# Exploring a minibinder for D,D-heptose 1,7-bisphosphate phosphatase

The target is an archaeal D,D-heptose 1,7-bisphosphate phosphatase.

Target sequence: MTEGRAAVLVDRDDTLCPDVPHNGDPAKMHVFPYVPEAVRRLNDAGFLVLVVTNQSGIGRGMYTVDDMMAVNAEMERQIAVGGGRIDDVFFCPHRPDEACDCRKPKVGMGLQAIRKYGLDVSRCYMVGDKDKDVQFGESLGIKSYQVSGTFTFADAVDEILRDFRNGN

Starting binder sequence: QTEEEEFAEFRAAYRRALRRLRRNGRDGREQTSRRAAILAFAYFRQMRRNLGLDVDDERFERLFERFAAQ

Modelled complex:
Amino acid sequence: MTEGRAAVLVDRDDTLCPDVPHNGDPAKMHVFPYVPEAVRRLNDAGFLVLVVTNQSGIGRGMYTVDDMMAVNAEMERQIAVGGGRIDDVFFCPHRPDEACDCRKPKVGMGLQAIRKYGLDVSRCYMVGDKDKDVQFGESLGIKSYQVSGTFTFADAVDEILRDFRNGN
Amino acid sequence: QTEEEEFAEFRAAYRRALRRLRRNGRDGREQTSRRAAILAFAYFRQMRRNLGLDVDDERFERLFERFAAQ
């Protein structure tokens, strides 16, 4: 087992669920209806699905790490009801004006994921809704897809699976 | 790890979450047990991920539902 693992790194807000600014309440977490199956398709294809999320509300004192964990766990529970599995969550708690290595587009969370799971970047993808998510992926040397109201996470998964099969 | 050990670990995480929520005073509503169950689920899954153990979502959903309904 010397070959690195395949993964999809994915943003949470406006990618897997609507953005609720500074959300520390799991009752407000609602994944998009297409997300659980799209995640399951990645799981079935052998991808780890790893969330990388900027959570500045923690550094701003608006909610705690435990609050974020509860919100993320509710997201994972909703995805699991539809057959999908999130394999891990990485987060940056810092305010945008704080010095750190982890807030996207900086790559600290990606480097943590690569080290923890032994990822092969040539077999990895990044999905997010903002320019900083694409910059994050480019800085790691991984293919990136930017989602929007007309190109959803499910659409990105279609493209990833097509690309992965072509690259063998 | 046996089902008895998993249940005990989940219950401990649930009770710890309840104490934390009650101290903070954020949620005195009927849904405190559901929030505590969500936190226990989060702690339990993260612990297993860090140990490289399997995360069986069906089994954990059953544990979650038992405590969330309290």

None of these binders was made or assayed; all structures and binding outcomes are predictions.

## 1. N50D

What happens when N50D puts a negative charge on the binder's second helix? The variant is predicted to bind better and becomes the incumbent. The starting design has no reliable placement on the target, whereas this one docks with D50 forming a salt bridge to target K116. That charge pair plausibly helps settle the binder's position.

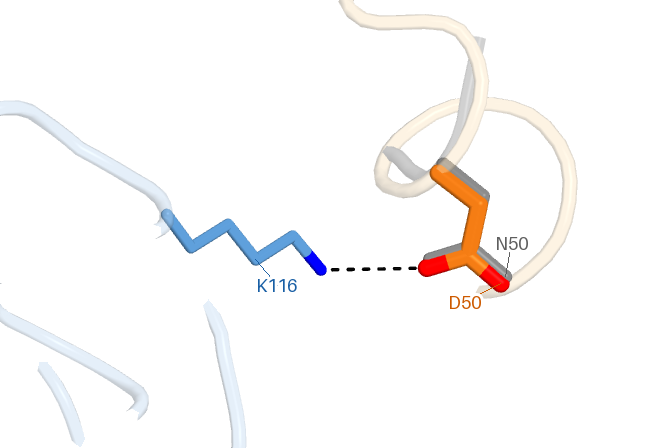
N50D beside target K116, with the old side chain gray, the new one orange and the target residue blue. The close-ups each come from a single predicted structure, whose polar contacts are dashed; the text goes by what most predictions agree on, which may be fewer bonds.

## 2. R45A

Can the same helix trade an arginine for alanine, as in R45A? This variant underperforms badly in silico, so R45 stays. The arginine forms a salt bridge with target E76 and a hydrogen bond to the backbone of target I86. Alanine can do neither, and the binder no longer docks convincingly.

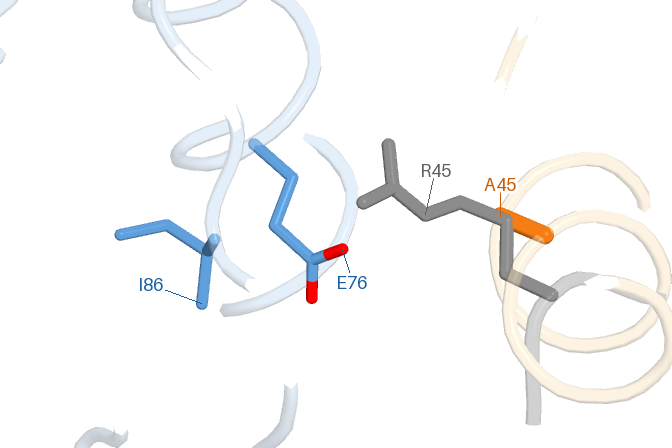
R45A with target E76 and I86.

## 3. I38N

How does a polar side chain fare with I38N? The calculation strongly disfavors it. The incumbent's I38 rests against target P26 and A70, while the variant has no dependable binding position. Asparagine probably suits this nonpolar patch poorly because its amide needs hydrogen-bond partners.

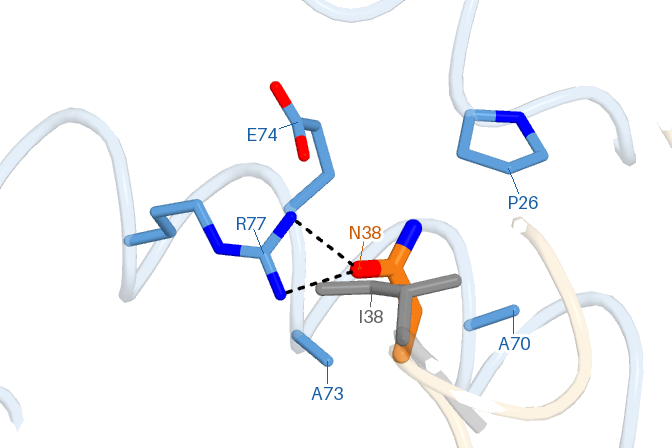
I38N with target P26, A70, A73, E74 and R77.

## 4. I38L

What if I38L changes the shape but keeps the position hydrophobic? The mutation is predicted to boost binding and is carried forward. Leucine retains the contacts with target P26 and A70 and also reaches A73 and E74. Branching farther from the backbone seems to fit this surface better.

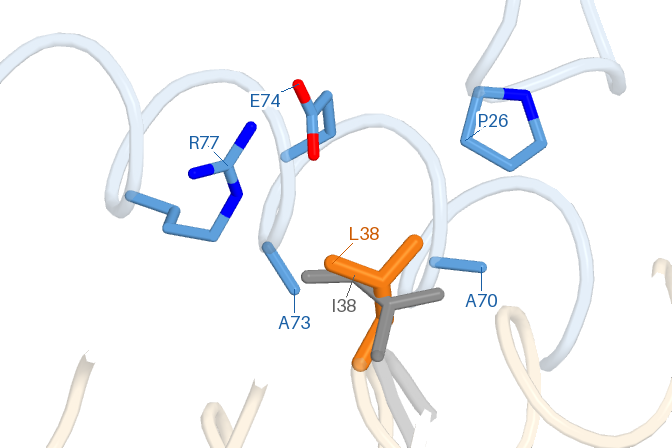
I38L with target P26, A70, A73, E74 and R77.

## 5. L39Y

Next door, what does the aromatic ring of L39Y do? The variant is predicted to bind far worse and is dropped. L39 lies against target M69 and A70, but with tyrosine no trustworthy complex emerges. The larger, more polar side chain may not fit there.

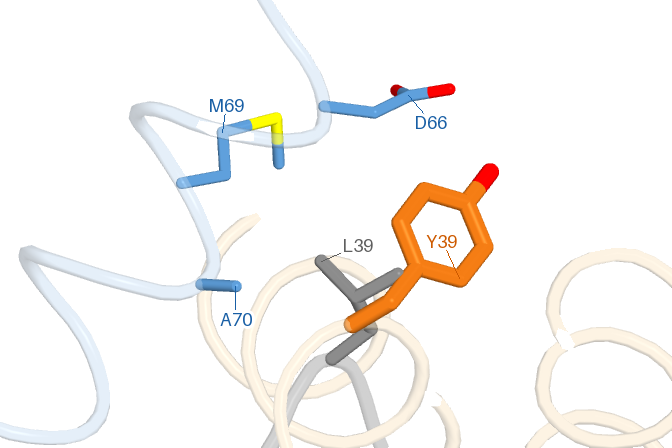
L39Y with target D66, M69 and A70.

## 6. R34A

How does removing a charge with R34A affect the design? The result is inferior by the score. Binder R34 pairs with target E74, although it also sits near the positive target R77. Alanine makes no lasting contact, and binder F41 and E61 lose their hold on R77. The salt bridge apparently outweighs the nearby repulsion.

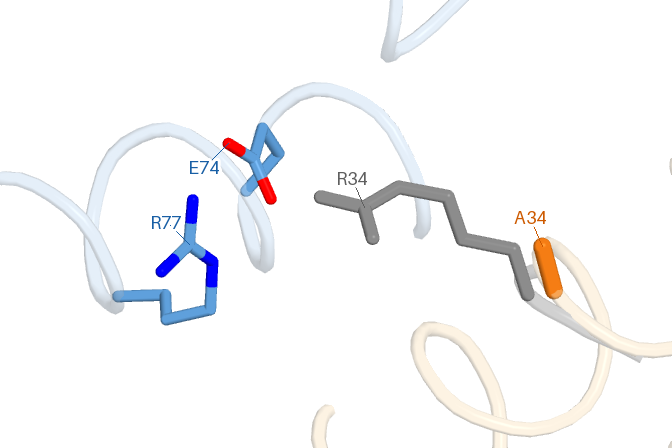
R34A with target E74 and R77.

## 7. R34Y

Can a neutral hydrogen-bond donor serve instead, through R34Y? It also underperforms the incumbent in silico. Tyrosine hydrogen-bonds to target E74 in place of the salt bridge, suggesting that the charge matters as well as the contact.

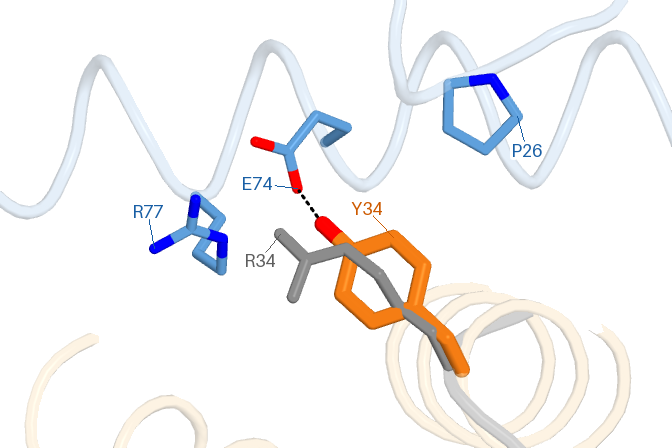
R34Y with target P26, E74 and R77.

## 8. Y14F

What follows when Y14F removes a hydroxyl from the first helix? Predicted binding is about the same, and the incumbent stays. Neither residue touches the target consistently, yet the binder shifts. Its Y43 and R45 gain packing against target D66 and E76, respectively, while its R35 loses target G24 and P26 and its F41 loses target R77. These changes may offset each other.

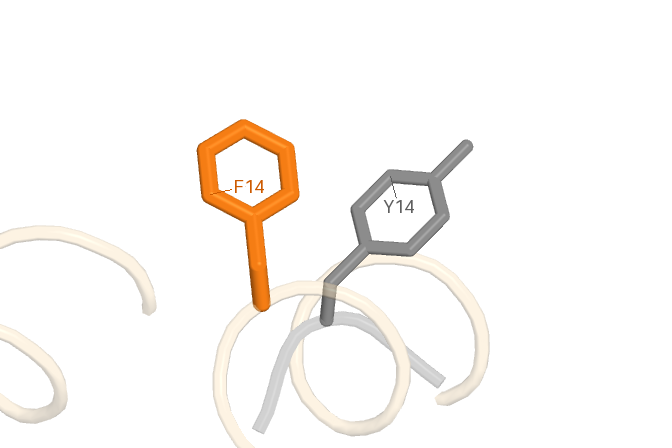
Y14F, with the old binder laid onto the new pose and no target residue near enough to draw.

## 9. R35Q

Does swapping a charge for an amide matter in R35Q? The calculation rates the two about equally, so R35 remains. Glutamine keeps the packing against target P26 but gives up the salt bridge to target D67 and the hydrogen bond to the G24 backbone. Binder D50 also ends up near the like-charged target D88. The arginine's polar contacts appear dispensable.

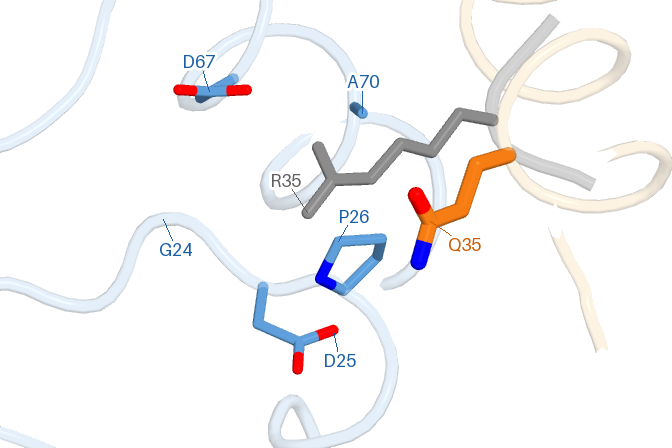
R35Q with target G24, D25, P26, D67 and A70.

## 10. R34M

What about a long, nonpolar side chain, as in R34M? This mutation is predicted to diminish binding sharply. Methionine only grazes target P26, the salt bridge to target E74 disappears, and binder F41 and E61 again disengage from target R77. All the replacements at position 34 point to the value of its charge, though the contacts do not explain why methionine fares worse than alanine.

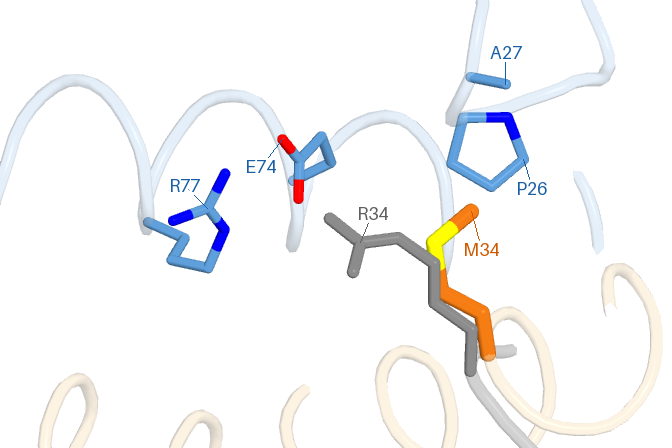
R34M with target P26, A27, E74 and R77.

## 11. F41Y

What does adding a hydroxyl through F41Y change? The variant outperforms the incumbent in silico and replaces it. Both rings lie against target R77, so no new contact accounts for the gain. A more polar ring may suit these charged surroundings.

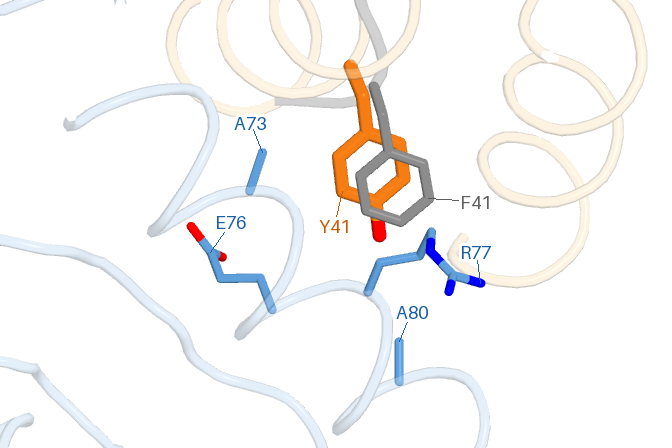
F41Y with target A73, E76, R77 and A80.

## 12. F64Y

How does the same swap, F64Y, play out on the third helix? It is favored by the calculation and joins the incumbent. Here too, the old and new rings both contact target R77. Tyrosine may be more comfortable at a partly exposed site, but the contacts leave the cause open.

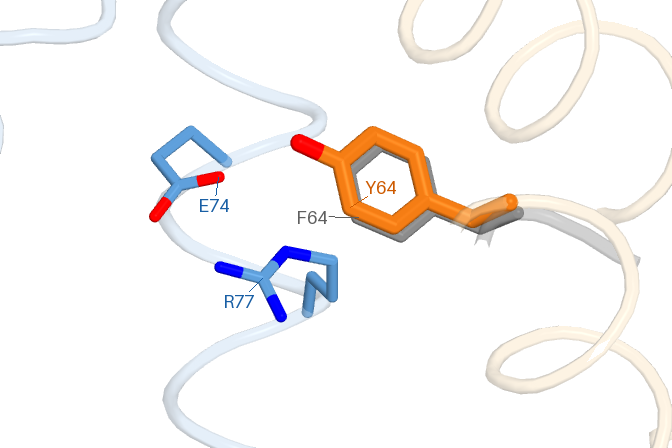
F64Y with target E74 and R77.

## 13. D57F

What if D57F replaces an acid on that helix with a hydrophobic ring? The variant is predicted to bind worse and is set aside. Phenylalanine keeps aspartate's contact with target A80 and adds R85, while binder R45 gains packing against target E76. However, binder R49 loses its salt bridge to target D88, which may cost more than the packing returns.

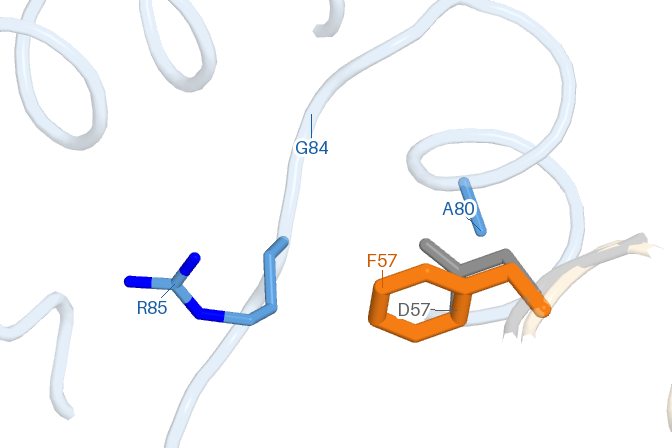
D57F with target A80, G84 and R85.

## 14. A42G

Does deleting a methyl group with A42G make a difference? The variant is roughly level by the score, and A42 is retained. Alanine only brushes target M69 and A73, and glycine brushes A73 alone, so the methyl seems to contribute little.

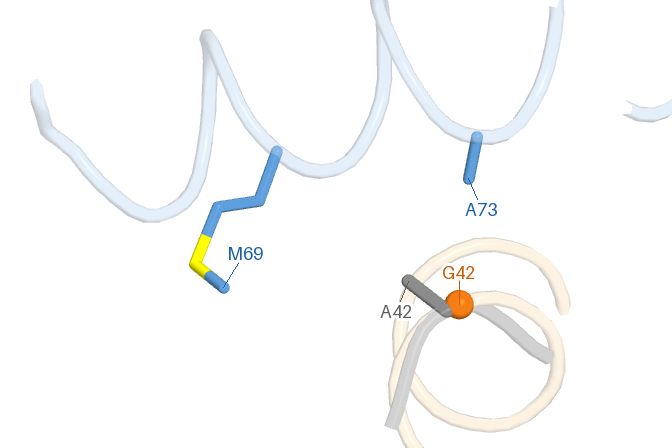
A42G with target M69 and A73.

## 15. Y43I

Can a branched aliphatic residue replace a ring, as in Y43I? The calculation disfavors the mutation. Binder Y43 hydrogen-bonds to target D66 and leans on target M69. Isoleucine has no hydroxyl and hardly reaches M69, so tyrosine's combination of reach and polarity probably matters.

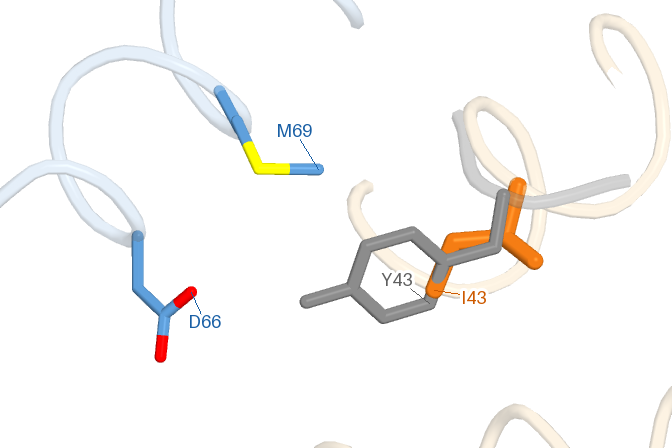
Y43I with target D66 and M69.

## 16. A17R

What happens when A17R adds a large, charged residue to the first helix? The variant is far inferior by the score. Neither side chain engages the target steadily, but the salt bridge from binder R49 to target D88 is lost. Arginine might disturb the binder's own packing, although the contacts do not explain so large a drop.

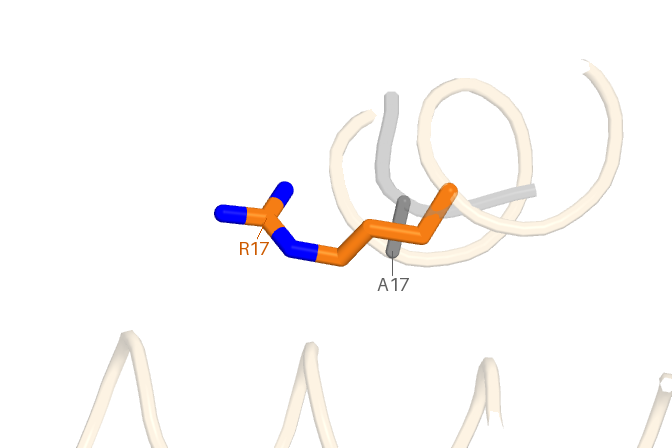
A17R, with no target residue close enough to draw.

## 17. R59E

How does reversing a third-helix charge with R59E turn out? Predicted binding is essentially unchanged, and the incumbent stands. Position 59 has no persistent target contact with either charge. Binder R45 gains packing against target E76, without evident benefit.

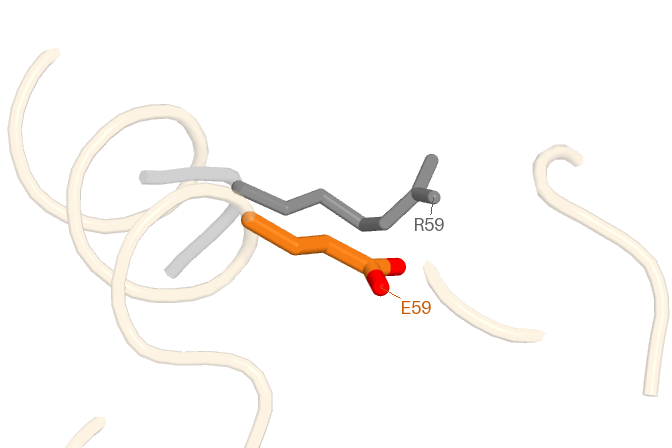
R59E, with no target residue within drawing range.

## 18. E3A

What does E3A do near the binder's N terminus? It is predicted to diminish binding and is not kept. Neither residue holds on to the target, yet binder R49 again loses its salt bridge to target D88. The effect is presumably indirect.

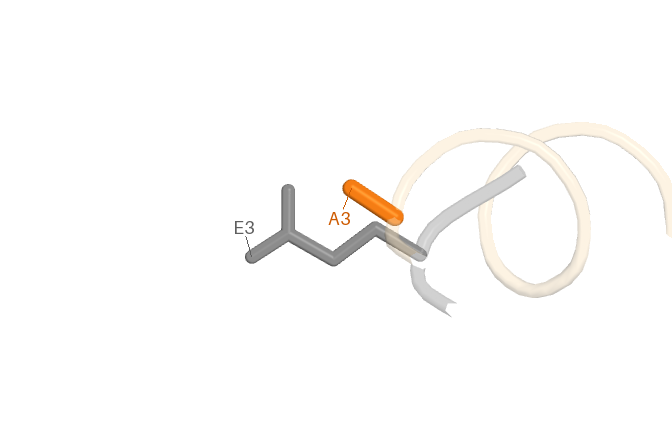
E3A, with no target residue near enough to show.

## What the predictions favor

The best design carries N50D+I38L+F41Y+F64Y. It is predicted to bind far better than the start, with a confidently modelled interface.

Final binder sequence: QTEEEEFAEFRAAYRRALRRLRRNGRDGREQTSRRAALLAYAYFRQMRRDLGLDVDDERFERLYERFAAQ

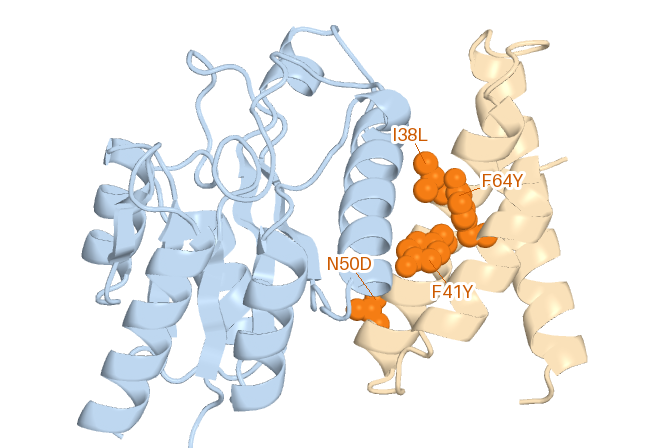
The final complex, with the target pale blue, the binder pale orange and side chains that differ from the start as orange spheres.

The predictions favor an interface carried mainly by the binder's second helix. Leucines at 38 and 39 cover the target patch around P26, M69, A70 and A73, and Y43 adds both packing and a hydrogen bond to target D66. Against target R77, tyrosine is preferred to phenylalanine at binder positions 41 and 64.

Complementary charges surround this center. Binder R34 pairs with target E74, binder R45 with target E76, binder R49 with target E76 and D88, and binder D50 with target K116. R49 is never mutated, but every variant that loses its bridge to D88 underperforms in silico. Binder R20, R26 and E61 also form salt bridges, whose individual value is untested.

The calculation tolerates Y14F, R35Q, A42G and R59E individually. It argues against a polar amide at binder position 38, a bulky ring at 39 or 57, isoleucine at 43, and removing the charge at 34 or 45. It also disfavors A17R and E3A, so positions away from the target are not automatically free to change.